Designing a minibinder for an FHA domain-containing protein

The target is an FHA domain-containing protein from Planctomycetota, possibly just one domain of it: MADALDLWLRVESDEFAISFPRRFRGLVRLFPADRLIALDQLLLRSGVFVGAARACPLRLESLQTLVPQFVLRVDSKLRWRLMGFGGKVQHNRYELADHAIVLEIGDTITCGPYCLRVVVPPDPQQLLQELVEKTLPDNPGESEFTDSETDFLLNVR

The starting binder: NEEKEQFVQFYIYEIIVKIEEYREKTGGSADRESLEKIVEEFLDKYGVSEETREYIREVMEVYLDDPEFMEELAEDIKEERKKNKKKEFEEED

In silico complex, binder last:
């Protein structure tokens, strides 16, 4: 039940040029090997602007314009909502309406070359196993973890 | 349709730039009401349909709730504009 209020997204598109500003470390977590993104509910205060601009809490670097394309926010009932900002954003392959919608497990968000699916939070033991396998490289001494992976490993207990 | 979406993105982009310009003139002390006025004046100037106007208001409410993000975004926009001007200069040999 840990992190039940966080939003977990799987990157299902080939495009994976995704980053976040350092000030959001721990609030935006990226697991490249698992192609997972976790958004902490504490980002509620400002919402998660999504676009190519360096300022975006979730930066999709391969988008053609800097202007945020959508925002992810938690409503007063602790449900994640998707609201488009006039860009070409699809929810479940339909163009977004002019109002926020509630995201559900299995929903997809498509924007430019990106496709993100809302998923059930991963089993911590499964995520740990996949990170351990990453440390068994063909080239010993070249194993590096991202900040998010490091933070996860330090808090697995 | 695609044309409507392109115009909305343009309006939002321009409104953000105008808001940041106003905040610079006021030393960063602009209140929410003054910024909302800028949004309405922009929309009046361009004769935006009521449907599009309401949508842009909803989008701008989200931006106005996060002035720190909006300021950082405006900096990113300014840097992009400077980069584009420099590229044009270099291509005018």
């Amino acid at each position: 039940m840990a992190d039940a209020l966080d939003l977990w997204l799987r990157v299902e598109s080939d495009e994976f040029a995704i980053s976040f500003p350092r000030r959001f470390r721990g609030l935006v977590r990226l697991f490249p090997a698992d192609r997972l993104i976790a958004l902490d509910q504490l980002l509620l205060r400002s919402g998660v602007f999504v676009g190519a601009a360096r300022a975006c809490p979730l930066r999709l670097e391969s988008l053609q314009t800097l202007v945020p394309q959508f925002v992810l926010r938690v409503d007063s009932k602790l449900r994640w909502r998707l609201m488009g900002f006039g860009g070409k954003v699809q929810h479940n392959r339909y163009e977004l309406a002019d109002h926020a919608i509630v995201l559900e497990i299995g929903d997809t968000i498509t924007c430019g070359p990106y496709c993100l699916r809302v998923v059930v939070p991963p089993d911590p033991q499964q995520l740990l196993q996949e990170l351990v396998e990453k440390t068994l490289p063909d080239n010993p001494g070249e194993s590096e973890f991202t900040d998010s992976e490091t933070d996860f490993l330090l808090n697995v207990r | 349709n695609e044309e409507k979406e392109q115009f909305v993105q343009f309006y939002i982009y321009e409104i953000i730039v105008k808001i940041e310009e106003y905040r610079e003139k006021t030393g960063g002390s602009a209140d929410r009401e003054s910024l909302e006025k800028i949004v309405e004046e922009f929309l009046d100037k361009y004769g935006v349909s009521e449907e599009t106007r309401e949508y842009i208001r909803e989008v701008m409410e989200v931006y106005l709730d996060d002035p720190e993000f909006m300021e950082e975004l405006a900096e990113d926009i300014k840097e992009e504009r400077k980069k584009n001007k420099k590229k044009e200069f270099e291509e005018e040999d």

Every structure and every verdict on binding here is computed rather than measured.

If the swap p.Glu50Lys were made in the binder's third helix, would binding suffer? Yes, predicted binding would fall sharply. Glu50 has no lasting contact with the target, yet with lysine there the binder cannot be placed reliably. The contacts do not explain the cost of this charge reversal. The starting design remains the incumbent, the best so far and the base for further swaps.

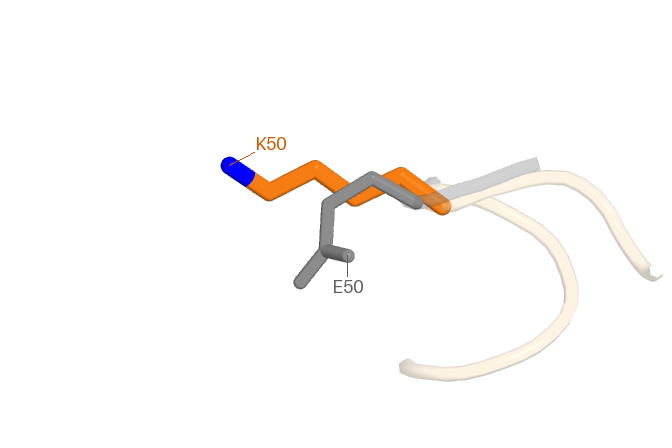
The swap p.Glu50Lys on the earlier pose, old side chain gray and new orange, with no target residue (blue in close-ups) near enough to draw. In every panel, a dashed line is a polar contact in that particular model; the discussion ignores those that don't recur across predictions.

Is pairing p.Glu2Asp in helix 1 with p.Tyr55Thr in helix 3 harmful or helpful to the complex? Very harmful, by prediction. Glu2 forms a salt bridge with target Lys88, while Tyr55 hydrogen-bonds to the backbone of target Gly84 and rests against Asp98. The shorter replacements may fail to reach these partners, and no convincing complex emerges.

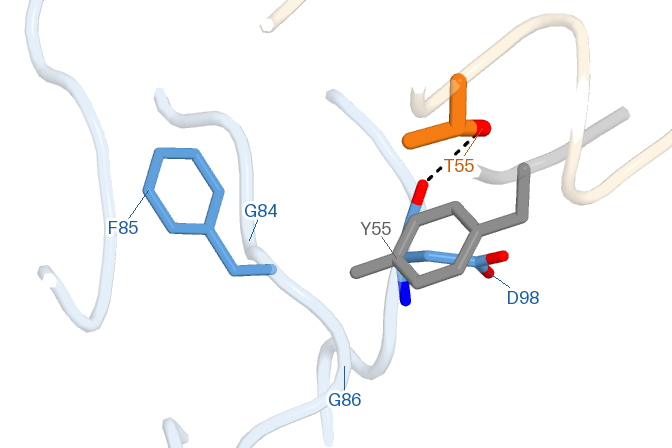
The swap p.Tyr55Thr beside target Gly84, Phe85, Gly86 and Asp98.

Do p.Glu5Lys and p.Val8Thr, both in helix 1, hurt binding? Yes, they hurt modelled binding. Lys5 removes a like-charge pairing with target Glu95 but only grazes Gly86. Thr8 trades valine's packing against target Gly86 for a hydrogen bond to Asp98, and binder Tyr63 leaves target Phe85. The lost packing may outweigh the polar gains.

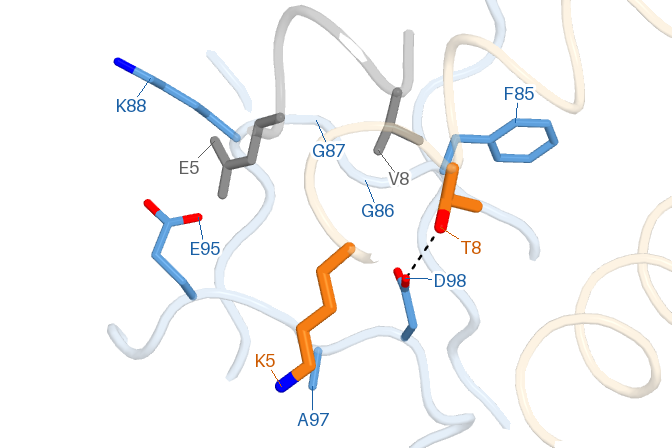
The swaps p.Val8Thr and p.Glu5Lys near target Gly86, Glu95 and Asp98.

Should p.Phe69Leu in helix 4 be avoided? Yes, predicted binding drops steeply. The binder's ring lies against target Phe49, Ala55, Cys56 and Pro68, and without it the pose becomes uncertain. Leucine is also hydrophobic, so this patch probably needs the ring's broad, flat surface.

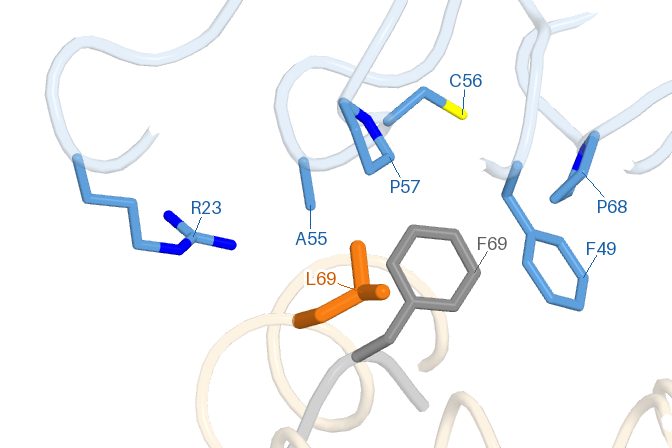
The swap p.Phe69Leu among target Phe49, Ala55, Cys56 and Pro68.

If p.Glu5Arg in helix 1 and p.Val59Ala in helix 3 were made, would binding suffer? No, predicted binding would actually improve. Arg5 replaces an acid near target Glu95 and lies against Gly86. Ala59 keeps valine's contact with target Phe85, and binder Tyr55 now packs against that residue and bonds to its backbone, perhaps because alanine leaves more room. Both swaps pass into the new incumbent.

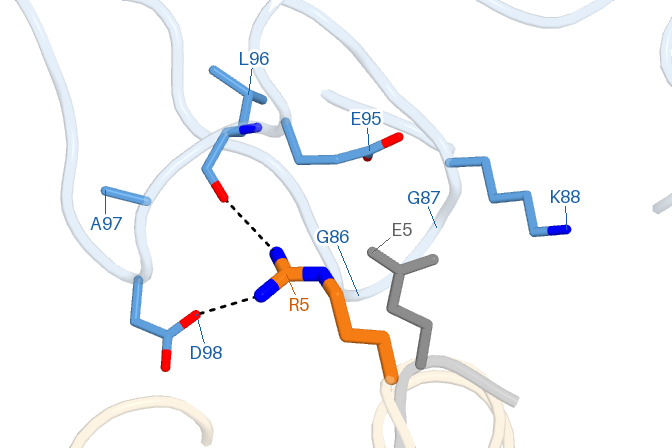
The swap p.Glu5Arg near target Gly86, Lys88 and Glu95.

Is combining p.Ile12Lys in helix 1 with p.Glu79Arg in helix 4 harmful or helpful? Severely harmful, as computed. Ile12 touches target Phe85, a nonpolar neighbour ill suited to a charge, and Glu79 forms a salt bridge with target Arg54, which arginine should repel. Either mismatch could explain why no dependable pose is found.

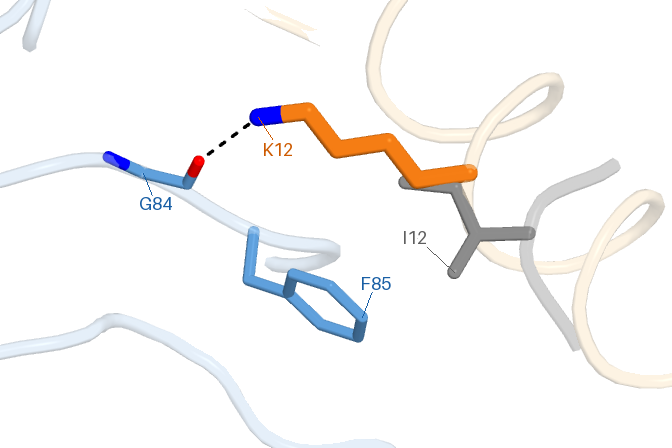
The swap p.Ile12Lys beside target Gly84 and Phe85.

Does the reversal p.Arg5Glu hurt binding? Yes, it badly hurts predicted binding. Position 5 loses its hold on target Gly86, and binder Asp65 loses a salt bridge to target Arg73. Because Ala59 stays, this design isolates the arginine: alanine alone does not sustain the incumbent's advantage.

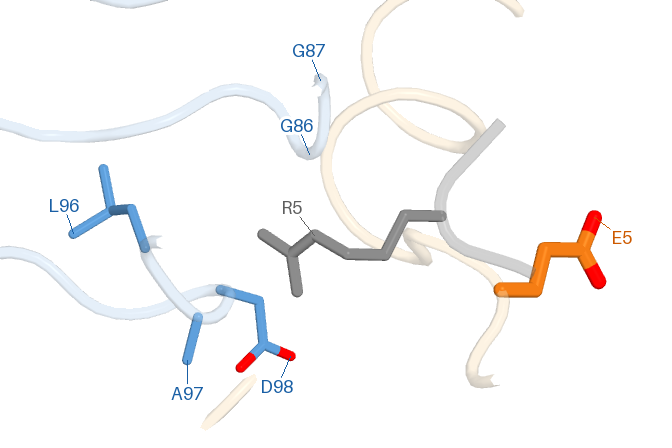
The swap p.Arg5Glu near target Gly86, Gly87 and Asp98.

Should p.Phe69Gln with p.Leu73Phe, which moves the ring one turn along helix 4, be avoided? Yes, modelled binding drops. Gln69 retains only target Phe49. Where Leu73 meets just target Pro68, Phe73 also covers Phe49, Ala53, Ala55 and Cys56. However, the binder shifts, and its Gln9 loses a hydrogen bond to the target's Gln69. The relocated ring seems to compensate only partly.

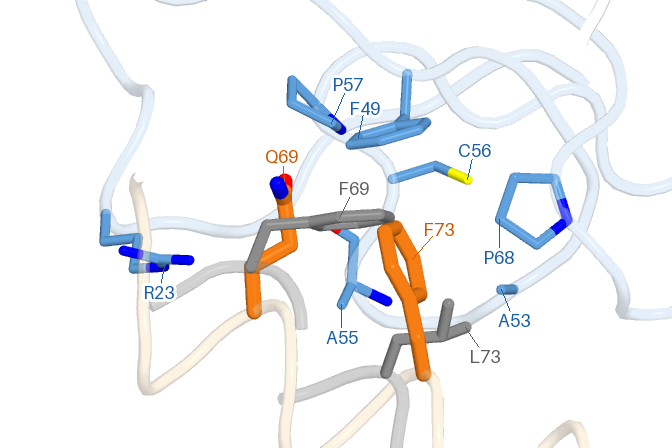
The swaps p.Phe69Gln and p.Leu73Phe among target Phe49, Ala55, Cys56 and Pro68.

If p.Arg5Val were made, would binding suffer? Yes, it is predicted to suffer greatly. Valine keeps the contact with target Gly86 and adds Gly87, but binder Tyr55 loses its packing against target Phe85 and its hydrogen bonds to the Phe85 and Gly86 backbone. Merely touching this loop is apparently not enough to replace arginine.

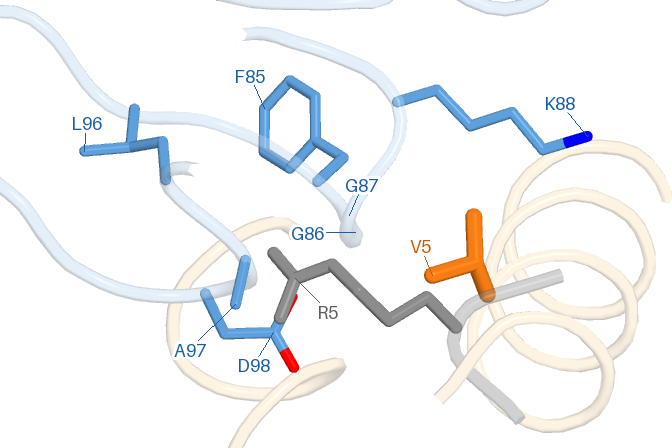
The swap p.Arg5Val beside target Phe85, Gly86 and Gly87.

Are p.Tyr55His in helix 3 and p.Glu80Arg in helix 4 harmful or helpful together? Very harmful, in the prediction. The incumbent's Tyr55 nestles against target Met83, Phe85 and Asp98 and bonds to the backbone from Gly84 to Gly86, while Glu80 touches target Leu66. The new design finds no settled position. The smaller histidine may not span tyrosine's partners, though Arg80 could share the blame.

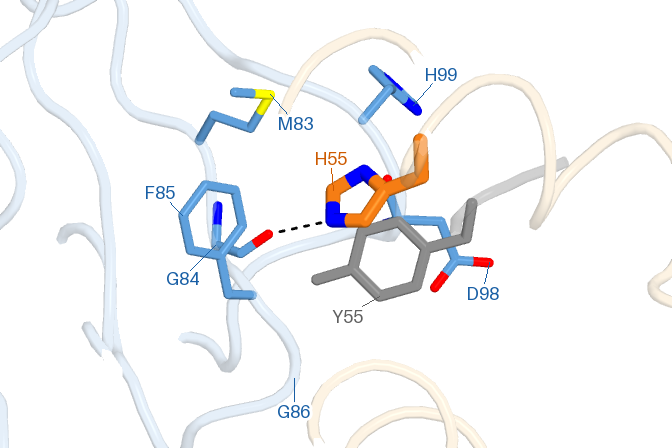
The swap p.Tyr55His among target Met83, Gly84, Phe85, Gly86 and Asp98.

Do p.Glu51Tyr in helix 3 and p.Glu80Asn hurt binding? Yes, computed binding falls a long way. Removing Glu51 should ease repulsion from target Asp98, while the other swap shortens the side chain beside target Leu66. No trustworthy pose results, and the old contacts do not reveal why.

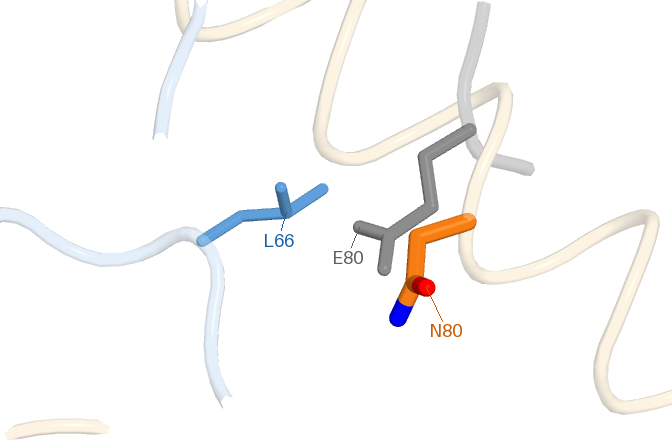
The swap p.Glu80Asn beside target Leu66.

Should p.Gln9Asn in helix 1 with p.Phe69Met be avoided? Yes, expected binding plunges. Gln9 hydrogen-bonds to target Gln69 and lies along Gly86 and Gly87, a reach that asparagine may lack. Methionine offers the patch around target Phe49 a flexible chain instead of a ring. The binder's placement becomes unclear, and either swap could be responsible.

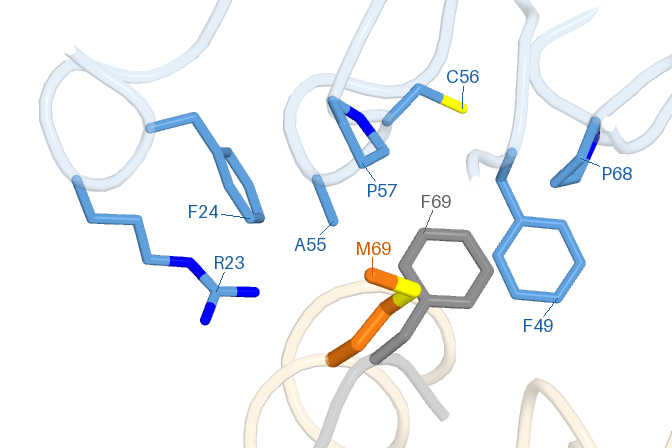
The swap p.Phe69Met among target Phe49, Cys56, Pro57 and Pro68.

If p.Asp66Asn were made in the loop between helices 3 and 4, would binding suffer? No, modelled binding would improve. Asp66 only brushes target Ser46, Gly47 and Phe49, whereas Asn66 hydrogen-bonds to the Ser46 backbone and packs against Phe49. A neutral amide can donate a hydrogen bond and is easier to bury, which probably suits this spot. The gain comes even though binder Tyr55 lets go of target Phe85, and binder Tyr63 of target Pro68. Asn66 joins the incumbent.

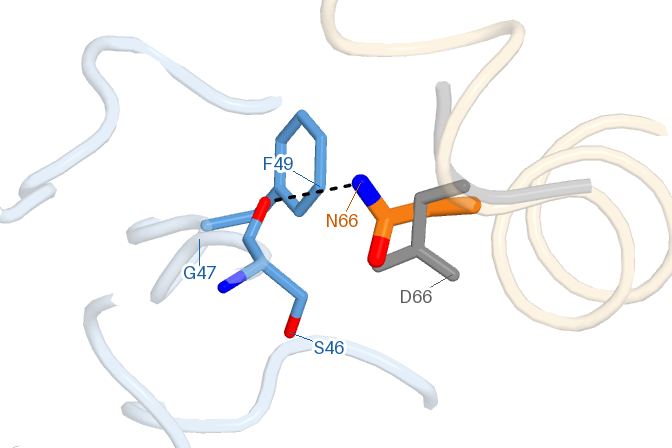
The swap p.Asp66Asn beside target Ser46, Gly47 and Phe49.

Is p.Glu51Arg with p.Glu80Gln harmful or helpful to the complex? Harmful, by prediction. Arg51 turns repulsion from target Asp98 into a salt bridge and hydrogen-bonds to His99, while Gln80, like the glutamate before it, hardly meets target Leu66. Binder Val8, however, loses target Gly86. The cause is unclear, but attractive new contacts do not guarantee a better design.

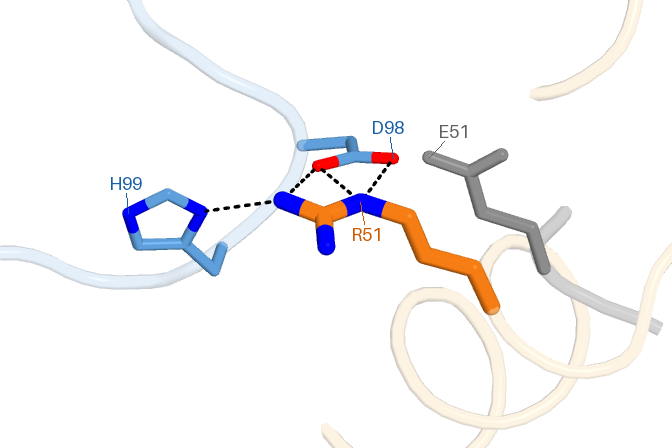
The swap p.Glu51Arg beside target Asp98 and His99.

Do p.Gln6Met and p.Ile12Glu in helix 1 hurt binding? Yes, they hurt predicted binding severely. Position 6 gives up only a faint touch on target Gly86. At position 12, isoleucine's packing against target Phe85 gives way to a glutamate that skims Val67 and Phe85. A charge facing this nonpolar surface is the likelier culprit, although it is not tested alone.

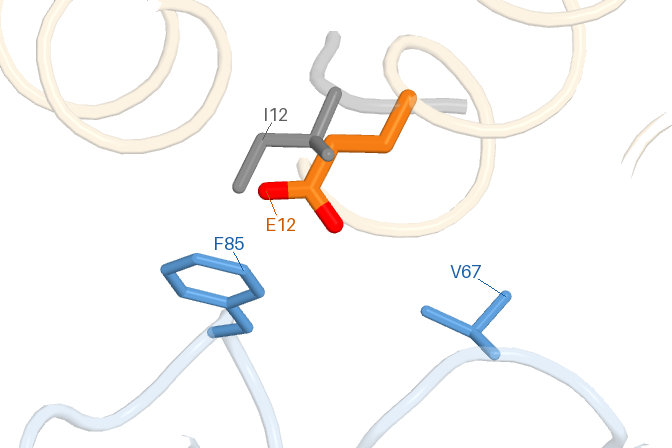
The swap p.Ile12Glu beside target Val67 and Phe85.

Should p.Ile15Ser in helix 1 with p.Glu80Asp be avoided? No, the pair boosts computed binding. Position 15 has no persistent target contact before or after, while Asp80 settles against target Leu66, which Glu80 only grazes. Helix 1 also engages more closely: its Val8 packs against target Phe85, its Gln9 bonds to that residue's backbone, and its Ile12 reaches target Val67. The credit cannot be divided, and both swaps are kept.

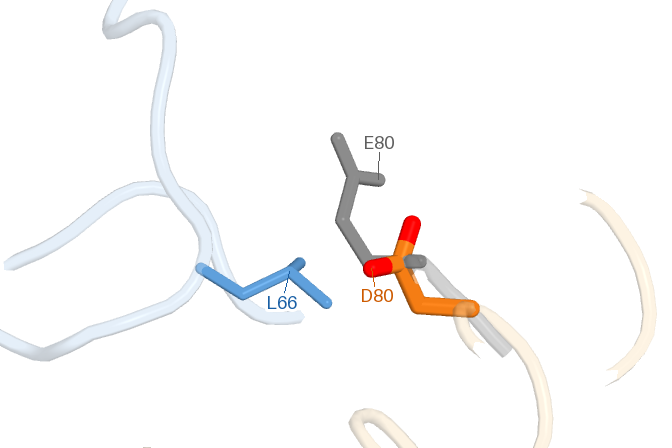
The swap p.Glu80Asp beside target Leu66.

If p.Ala59Leu and p.Phe69Leu were made, would binding suffer? Yes, predicted binding would suffer heavily. Leu59 adds target Met83 to its contact with Phe85, but Leu69 holds only target Phe49 and Ala55, abandoning Cys56, Pro57 and Pro68. Binder Val8 and Gln9 also lose packing. This fits the earlier result for p.Phe69Leu alone, though the bulkier Leu59 may contribute.

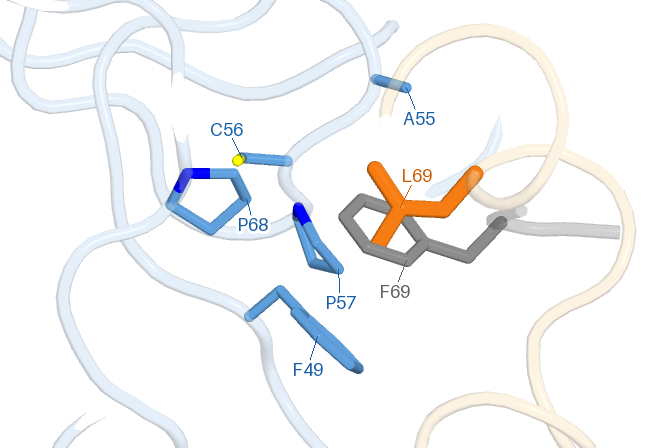
The swap p.Phe69Leu among target Phe49, Ala55, Cys56, Pro57 and Pro68.

The best design overall carries p.Glu5Arg, p.Ile15Ser, p.Val59Ala, p.Asp66Asn and p.Glu80Asp. Its interface is modelled with confidence, and it is predicted to bind far better than the start.

Its sequence: NEEKRQFVQFYIYESIVKIEEYREKTGGSADRESLEKIVEEFLDKYGVSEETREYIREAMEVYLDNPEFMEELAEDIKEDRKKNKKKEFEEED

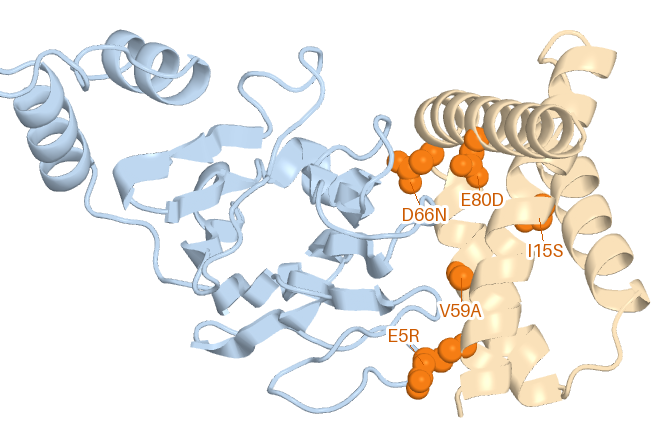
The whole final complex, target pale blue and binder pale orange, with side chains that differ from the start as orange spheres.

What, then, does this target want from a binder? The predictions favor an aromatic ring at binder position 69, covering target Phe49, Ala55, Cys56, Pro57 and Pro68, with binder Val62, Tyr63 and Leu73 packing nearby. In the binder's adjoining loop, they prefer a neutral amide at 66 that can bond to the backbone of target Ser46.

Around target Phe85 and Gly86, they favor arginine at binder position 5, nonpolar side chains at 8 and 12, glutamine at 9 and tyrosine at 55 for hydrogen bonds, and a small alanine at 59. Along helix 4, the favored design keeps acids at 72, 76 and 79 facing target Arg23 and Arg54, and sets Asp80, introduced together with Ser15, against target Leu66. Of these preferences, only those at 5, 66 and 69 rest on single swaps; the others are inferred from paired swaps or contacts alone.

The predictions argue against removing the ring at 69, replacing Arg5 with glutamate or valine, and putting lysine at 50, even though that position has no stable target contact. Less directly, they also discourage charging position 12, shortening 9 or 55, and reversing the charge at 79.